Reading a nanobody interface on a FADD-like death-domain protein, one edit at a time

The target is a FAS-associated death domain protein-like sequence from Euarchontoglires, possibly one domain of the full protein. FADD itself is the adaptor that links death receptors to the caspases that carry out cell death.

Target sequence: TALYCSAPSFLDLRAAFDIVCDHIGRDWRRLARQLKVSDTRIDGIEERYPRSLMERVRESLRIWKDAEREKATVERLVEALRACQMNLVADLVEEEQQARASRRESEAVSSMSWD

The binder is a nanobody, a single antibody domain that reaches its target mainly through three loops, CDR1, CDR2 and CDR3. Residues in both chains are numbered sequentially from the first one shown, so the nanobody numbers do not follow an antibody scheme.

Starting nanobody: QVQLVESGGGPVEAGGSLRLSCAASGRTSDIYIMAWFRQAPGKEREFLSVLLWSTGKTSIADSVKGRFTMSRDPAKITVYLQMNGLKPEDTAVYYCAASTEPGGLSDDYLEKALDWGQGTQVTVSS

Here is the predicted structure of the unmutated complex.
């Protein structure tokens, strides 16, 4: 409903997280450090999820999001990815964000469709 | 485990174009990414572009964005680097590389986890 469509940034952030989880692989510690997750927490994440790189990435992102709250934006995630030289993943995230924005724009135009 | 053979290099005049090819063979079913690098004399190896094999999506280094593009032919398990508007500073040995494991594209990871081709020389004269 219109009352709950106010969080495109939350849904956008979730879509970005899914892409990062699919592609970071064994570089997860480098990204976590760039996102300011402490080494103590990083070690704890590895102990908690010893067999799933995807879960380590997901937990790292959750910790970052919880710590940064409203400052946890897709733009800042992309900046972190590029600072780690993870430009393919950053590009995938940006392309998805552009596609999502285009879909919202197209849907808005269609709802106003008068010739 | 993945063998890579580059071709298409050679001399070209400034402003010209070249298309490099890199054919992969061997254990190609596990390819995750393929990438292009170059190394000019006396310089460190420079990342140019990477292609995610599962989707064909690419990322291009800022230094060559707008002039170089990367593409693939999945039937031939081959990637291409189209180089337009070539300048003398593009003179280098161009290397194709492949990785079979997911990971970010940091310089440390790429240098350690990649299979490399022998390289093809591109020489741009003015």
């Amino acid at each position: 409903t219109a009352l709950y469509c106010s969080a495109p940034s939350f849904l956008d952030l979730r879509a970005a997280f899914d892409i990062v989880c699919d592609h970071i692989g064994r570089d997860w510690r480098r990204l976590a450090r760039q996102l300011k997750v402490s080494d103590t927490r990083i070690d704890g994440i590895e102990e908690r999820y010893p067999r799933s790189l995807m879960e380590r990435v997901r937990e790292s992102l959750r910790i970052w999001k919880d710590a940064e709250r409203e400052k946890a934006t897709v733009e800042r995630l992309v900046e972190a990815l590029r600072a780690c030289q993870m430009n393919l993943v950053a590009d995938l995230v940006e392309e998805e964000q552009q596609a999502r924005a285009s879909r919202r724009e197209s849907e808005a135009v269609s709802s106003m469709s008068w010739d | 485990q993945v063998q890579l053979v580059e071709s298409g290099g050679g001399p070209v005049e400034a402003g010209g174009s070249l298309r490099l090819s890199c054919a992969a063979s061997g254990r190609t079913s596990d390819i995750y990414i393929m990438a292009w690098f170059r190394q000019a004399p006396g310089k460190e190896r420079e990342f140019l572009s990477v292609l995610l094999w599962s989707t064909g999506k690419t990322s291009i280094a800022d230094s060559v964005k707008g002039r170089f593009t990367m593409s693939r032919d999945p039937a031939k398990i081959t990637v291409y680097l189209q180089m337009n508007g070539l300048k003398p500073e593009d003179t280098a040995v161009y290397y194709c590389a492949a990785s079979t494991e997911p990971g970010g594209l940091s310089d440390d990871y790429l240098e350690k986890a990649l299979d490399w081709g022998q390289g093809t020389q591109v020489t741009v004269s003015s």

The site has two neighbouring parts. One runs from the target's His23 and Ile24, at the end of a helix, through a loop with Arg26 and Asp27, to Arg30 on the next helix. The other is a helical stretch with Leu88, Asp91, Leu92 and Glu95. The site therefore mixes greasy leucines with charges of both signs. In the starting model, CDR2 lies mostly over the leucine stretch, CDR3 mostly over the arginine loop, and Tyr32 of CDR1 meets His23.

Every structure and every outcome below is computed by a structure prediction model, and none has been checked by experiment. Each variant is compared with the incumbent, the best design so far, and replaces it only if the modelled interaction gets stronger.

Q: The binder's Leu105, in CDR3, packs against the target's Leu88. What happens with Leu105Asp, which puts a negative charge in place of a greasy side chain?

A: The modelled interaction gets weaker, and the incumbent stays. The model does not place this variant reliably, so any new contacts cannot be read. A likely reason is that aspartate, small and charged, cannot replace leucine's greasy packing on Leu88.

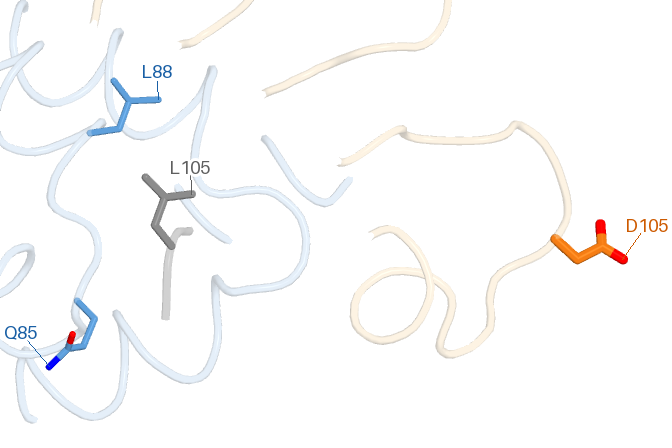
Leu105Asp near the target's Gln85 and Leu88, laid onto the earlier design's pose, with the old side chain gray, the new one orange and the target's residues blue. Here and below, any dashes link polar atoms that lie close in one sampled model; some don't hold up in repeat predictions, and the text doesn't count them.

Q: Tyr109, also in CDR3, packs on the target's Arg26. Does Tyr109Leu, which gives up the aromatic ring but stays greasy, change the result?

A: The modelled interaction is about as strong as before, so the incumbent stays. The new contacts are not resolved with confidence. Perhaps leucine can cover the carbon-rich part of the arginine side chain about as well as tyrosine does.

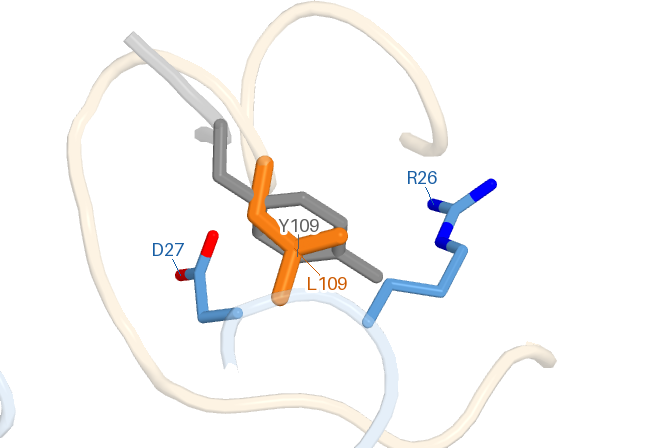
Tyr109Leu beside the target's Arg26 and Asp27.

Q: This variant carries two edits, Ile33Pro in CDR1 and Lys57Arg in CDR2. Ile33 has no steady contact with the target, while Lys57 packs on Leu92 and forms a salt bridge with Glu95. How does the pair fare?

A: It weakens the modelled interaction, and neither edit is kept. No dependable pose shows what Arg57 or Pro33 does. Arginine keeps the positive charge that suits Glu95, so charge alone does not explain the loss. Proline stiffens a backbone, which may matter in a loop, but the two effects cannot be separated here.

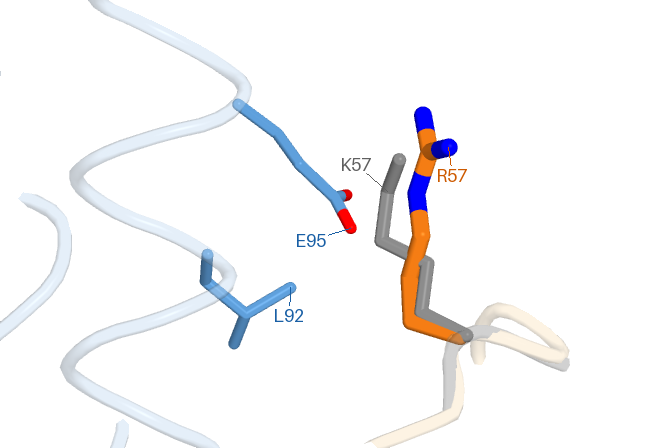
Lys57Arg near the target's Leu92 and Glu95, laid onto the earlier design's pose.

Q: Tyr32 in CDR1 uses its side chain to hydrogen-bond with His23 of the target, including its backbone. What does Tyr32Phe do, given that it keeps the ring and removes only the hydroxyl?

A: The prediction moves the wrong way: the modelled interaction gets weaker, and Tyr32 stays. The pose is too uncertain to list contacts for Phe32. The loss fits the chemistry, since phenylalanine has no hydroxyl with which to make those hydrogen bonds.

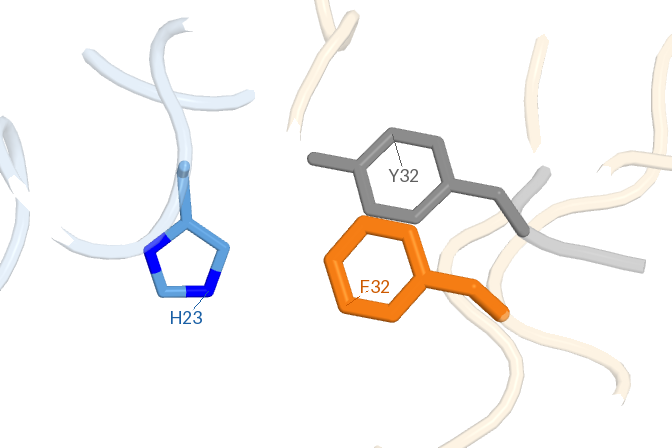
Tyr32Phe facing the target's His23.

Q: Here Lys57Arg comes with Glu101Arg. Lys57 holds Leu92 and Glu95 as before, and Glu101, in CDR3, forms a salt bridge with the target's Arg26. What follows when both become arginine?

A: The modelled interaction gets weaker, and the incumbent is unchanged. Neither new arginine has a trustworthy set of contacts. Arg101 would set a positive charge against the positive Arg26, which may well contribute, but the variant does not show how much of the loss belongs to each edit.

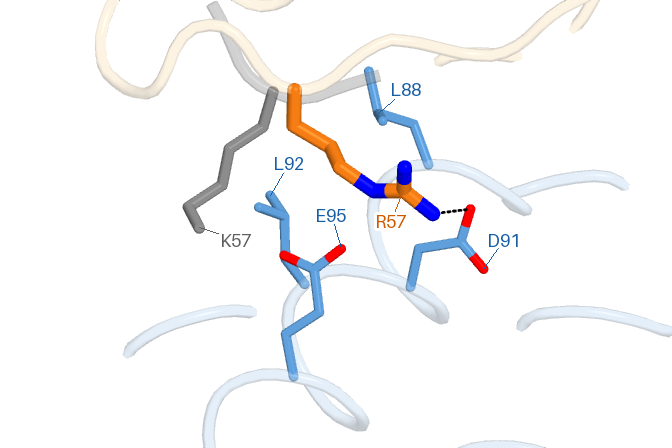
Lys57Arg near the target's Leu88, Asp91, Leu92 and Glu95.

Q: Pro102 in CDR3 only grazes the target, near His23, Gly25 and Arg26. Does Pro102Ile, a swap of one greasy residue for a more flexible one, matter?

A: Hardly at all, as the modelled interaction comes out about equal, and Pro102 stays. The contacts of Ile102 are not settled. With so light a contact to begin with, there may be little for the edit to gain or lose.

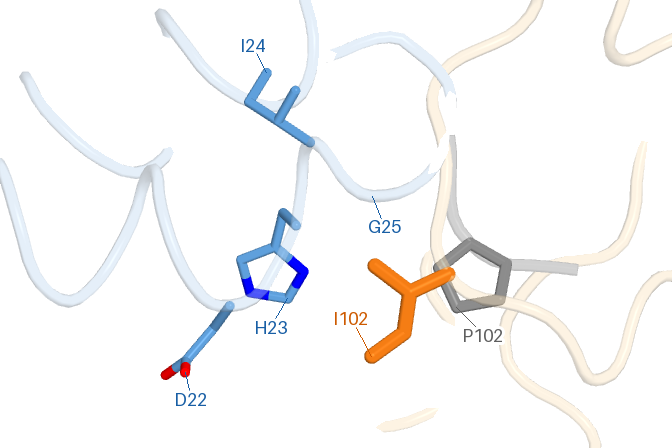
Pro102Ile near the target's Asp22, His23, Ile24 and Gly25.

Q: Val50, in CDR2, packs on the target's Leu88. What does Val50His do there, with its larger and more polar ring?

A: It makes the modelled interaction weaker, so valine is retained. The model offers no firm placement for His50. A polar ring is probably a poorer partner for a leucine than valine's compact, greasy side chain.

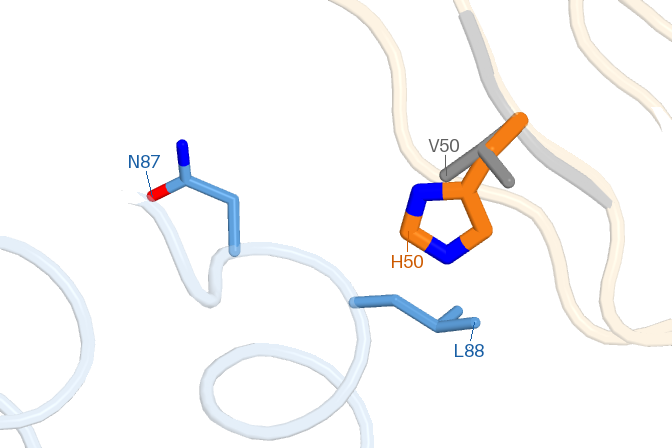
Val50His near the target's Asn87 and Leu88, laid onto the earlier design's pose.

Q: Gly104 in CDR3 has no side chain and works through its backbone, which hydrogen-bonds with the backbone of Ile24 and also with Asp27. Can the position take Gly104Arg?

A: Not in this prediction, where the modelled interaction gets weaker and glycine stays. Contacts for Arg104 cannot be assigned. A long, charged side chain may crowd a place where the binder's backbone sits close to the target.

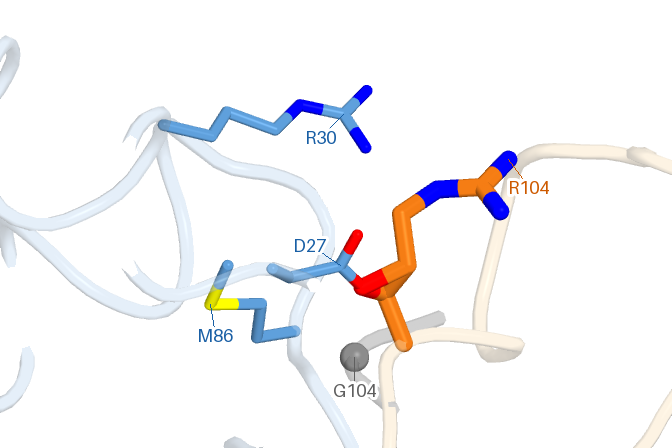
Gly104Arg near the target's Asp27, Arg30 and Met86.

Q: Ser59, in CDR2, packs lightly for its size on Leu88 and hydrogen-bonds with Asp91. What changes with Ser59Tyr, a much larger aromatic residue that still has a hydroxyl?

A: The modelled interaction gets stronger, and Ser59Tyr is carried forward in the new incumbent. Tyr59 packs on the target's Asn87 and Leu88 and hydrogen-bonds with Asn87, while the bond to Asp91 is gone. The likely gain is surface: the ring can cover more of the target than serine can, and the hydroxyl keeps some polar character.

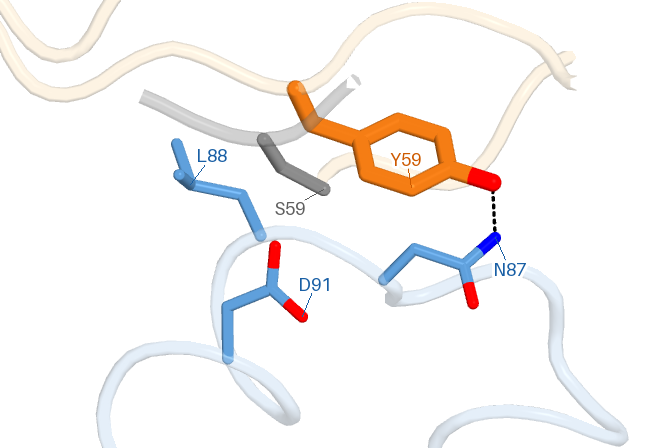
Ser59Tyr near the target's Asn87, Leu88 and Asp91.

Q: With Tyr59 in place, two CDR3 edits come together, Pro102Lys and Leu105Asp. In this incumbent both old residues touch the target only lightly, Pro102 along Asp22 to Arg26 and Leu105 near Asp27, Gln85 and Met86. What does the pair do?

A: It leaves the modelled interaction weaker, and neither edit is adopted. The pose is not reliable enough to say where Lys102 or Asp105 goes. The light contacts that are replaced do not explain the loss, and the pair alone cannot say which edit is responsible.

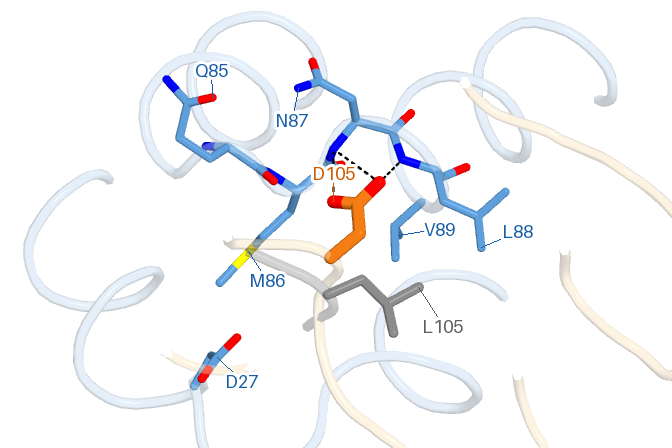
Leu105Asp near the target's Asp27, Gln85, Met86, Asn87, Leu88 and Val89.

Q: Gly103, next to Gly104 in CDR3, makes a backbone-to-backbone hydrogen bond with the target's His23. What is the effect of Gly103Lys?

A: The modelled interaction gets much weaker, and Gly103 remains. The model reaches no settled view of the contacts of Lys103. As at position 104, a plausible reason is bulk: a long side chain may keep the backbone from approaching His23.

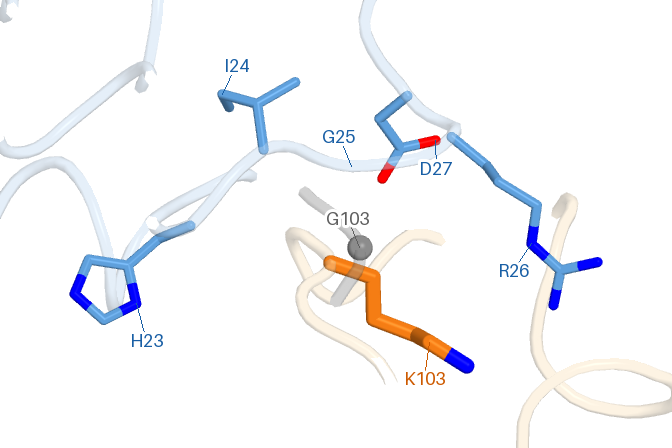
Gly103Lys near the target's His23, Ile24, Gly25, Arg26 and Asp27.

Q: What does Leu105Asp do as a single edit on the Tyr59 incumbent, where Leu105 only lightly touches Asp27, Gln85 and Met86?

A: The modelled interaction becomes much weaker, so Leu105 stays. The new side chain's contacts are again uncertain. Losing leucine's greasy surface is a possible cause, though its light contacts here hardly account for so large a drop.

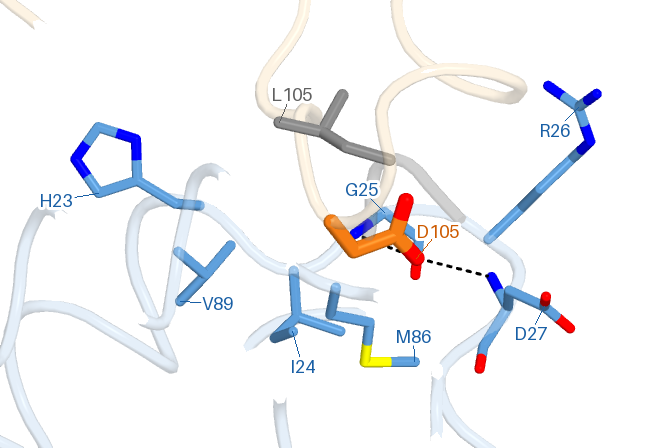
Leu105Asp near the target's His23, Ile24, Gly25, Arg26, Asp27, Met86 and Val89.

Q: Leu114 lies near the end of CDR3 and has no steady contact with the target. What does Leu114Asp bring?

A: A much stronger modelled interaction, and Leu114Asp joins Ser59Tyr in the new incumbent. Asp114 forms a salt bridge with the target's Arg26, a natural match of opposite charges and the likeliest local reason for the gain. Other contacts shift as well. Tyr32 now packs on His23, Leu52 on Leu92 and Leu105 on Val89, while Tyr32 loses its bond to the His23 backbone, Val50 its packing on Leu88 and Tyr59 its packing on Asn87.

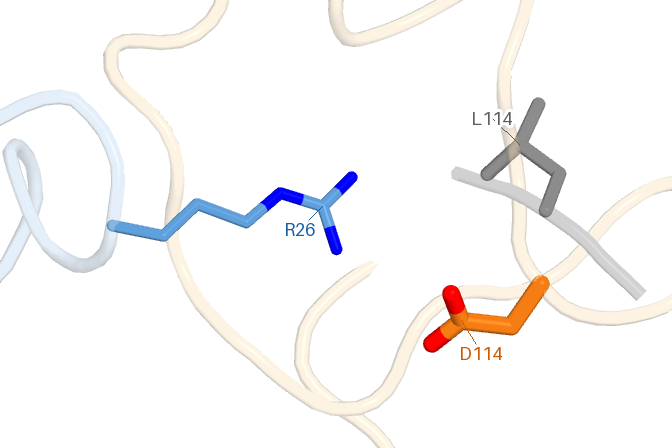
Leu114Asp near the target's Arg26, with the old binder laid onto the new pose.

Q: On this incumbent, Pro102 packs on His23 and shares a backbone-to-backbone hydrogen bond with Arg26, and Leu105 packs on Leu88 and Val89. What happens when Pro102Lys and Leu105Asp are made together?

A: The modelled interaction gets much weaker, and both edits are dropped. This time the contacts are visible. The side chain of Lys102 hydrogen-bonds to the backbone of Asp22, and Asp105 packs on Met86, Asn87 and Leu88 while bonding to the backbone of Asn87 and Leu88. Val50 and Tyr59 gain contacts too. Yet Gly104 loses its backbone bond with Ile24, and Asp114 loses its salt bridge with Arg26. Those losses may outweigh the gains, though the pair does not assign them to either edit.

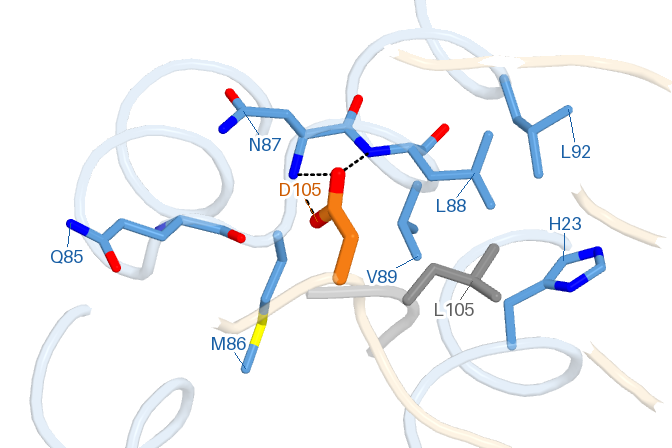
Leu105Asp near the target's His23, Gln85, Met86, Asn87, Leu88, Val89 and Leu92.

Q: Gly103 lightly touches the target from His23 to Asp27. Does Gly103Leu, greasy rather than charged, suit the position?

A: The modelled interaction falls sharply, and glycine is kept. Leu103 packs on Arg26, Val50 packs on Leu88, Tyr59 packs on Asn87 and Ser106 hydrogen-bonds with Asp27, so the listed contacts do not explain the drop. Since lysine also fares badly here, the trouble may be having a side chain at all rather than its charge.

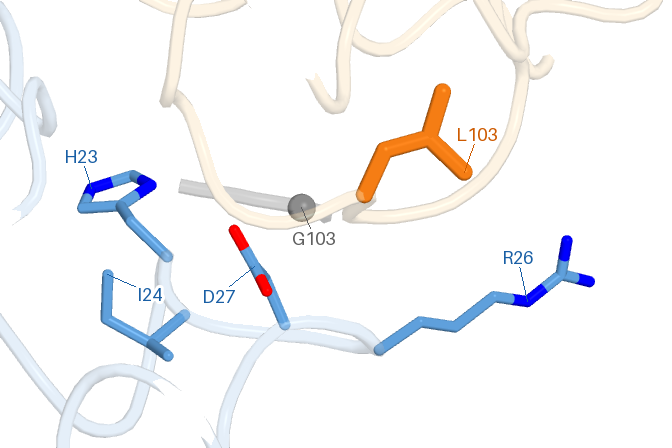
Gly103Leu near the target's His23, Ile24, Arg26 and Asp27.

Q: How does Leu105Asp do by itself on the incumbent with Tyr59 and Asp114, where Leu105 packs on Leu88 and Val89?

A: The modelled interaction gets much weaker, and the incumbent holds. The position of Asp105 is not predicted with confidence. The result is consistent with aspartate giving up greasy packing on Leu88 and Val89.

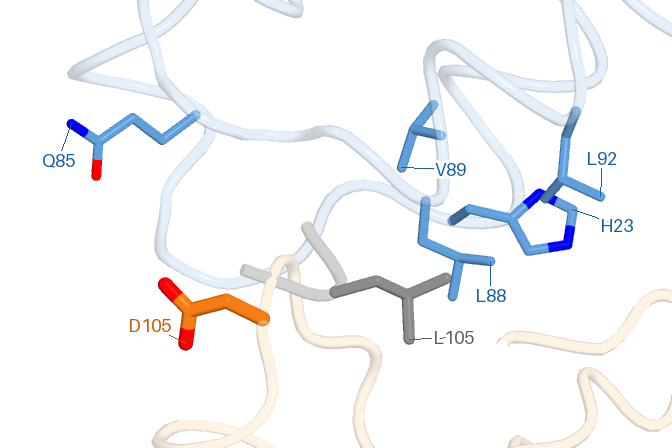
Leu105Asp near the target's His23, Gln85, Leu88, Val89 and Leu92.

Q: Now Leu105Asp is joined by Asp107Pro. Leu105 packs on Leu88 and Val89, and Asp107, two residues further along CDR3, just brushes Gln85. What does this pair do?

A: The modelled interaction gets stronger, and both edits enter the new incumbent. Asp105 packs on Met86 and Leu88, and its side chain hydrogen-bonds to the backbone of Asn87, Leu88 and Val89. Pro107 packs on Gln85. Val50 and Leu52 now pack on Leu88, and Tyr59 on Asn87. On the same incumbent Leu105Asp alone does much worse, so Asp107Pro makes the difference once Asp105 is present. Proline's stiffness may help hold the loop in a shape that suits Asp105, but Asp107Pro is never tried alone.

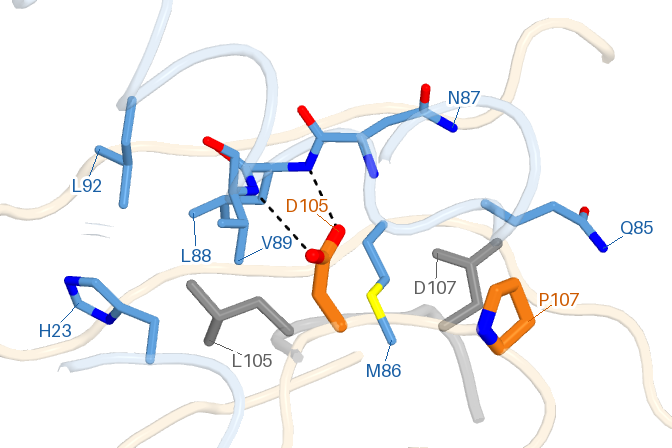
Leu105Asp and Asp107Pro near the target's His23, Gln85, Met86, Asn87, Leu88, Val89 and Leu92.

This last variant is the best overall. It carries four edits, Ser59Tyr, Leu105Asp, Asp107Pro and Leu114Asp, and its modelled interaction is much stronger than that of the starting design. Whether it binds in reality is unknown.

Final nanobody: QVQLVESGGGPVEAGGSLRLSCAASGRTSDIYIMAWFRQAPGKEREFLSVLLWSTGKTYIADSVKGRFTMSRDPAKITVYLQMNGLKPEDTAVYYCAASTEPGGDSPDYLEKADDWGQGTQVTVSS

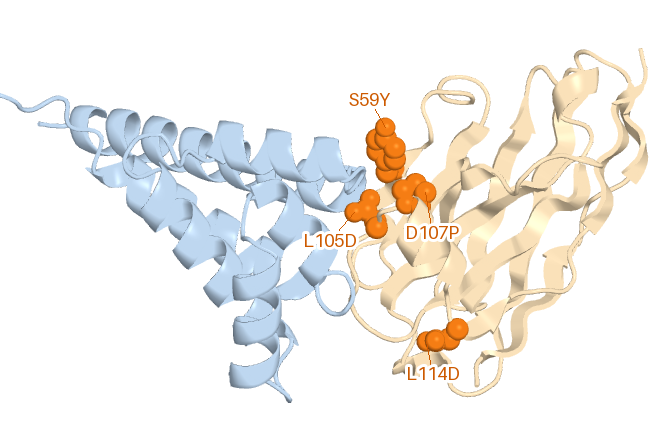
The whole final complex, with the target pale blue, the binder pale orange and the side chains that differ from the start shown as orange spheres.

What, then, does this target want from a binder, as far as the predictions go? Over the leucine stretch, they favor greasy and aromatic cover from CDR2. Val50 does better than histidine, and Tyr59 better than serine. Leu52 packs on His23, Leu88 and Leu92 in the final model but is never varied. Lys57 pairs with Glu95, and arginine there appears only in weaker pairs, so lysine is the safer choice, not a proven need.

At His23, the predictions favor a tyrosine at position 32, with its hydroxyl as well as its ring. Beside it, positions 103 and 104 are best left as glycine, because their backbones bond to the target and every larger side chain tried there does worse.

Around Arg26 and Arg30, negative charge is the natural match. Glu101 and Asp108 form salt bridges there in the final model, although Asp108 is never varied and Glu101 only alongside Lys57. Asp114 brings a large predicted gain, but its salt bridge with Arg26 is not among the final model's steady contacts, so its role there is less clear. Positions 102 and 109 look more forgiving, since isoleucine and leucine, respectively, change little in the starting design.

Position 105 teaches the most caution. Aspartate there is unfavorable in every variant without Pro107 and favorable only with it, so the two are best treated as a unit. The things to avoid are side chains at the two glycines, a polar ring over Leu88, the loss of the Tyr32 hydroxyl, and judging an edit in CDR3 without regard to its neighbours.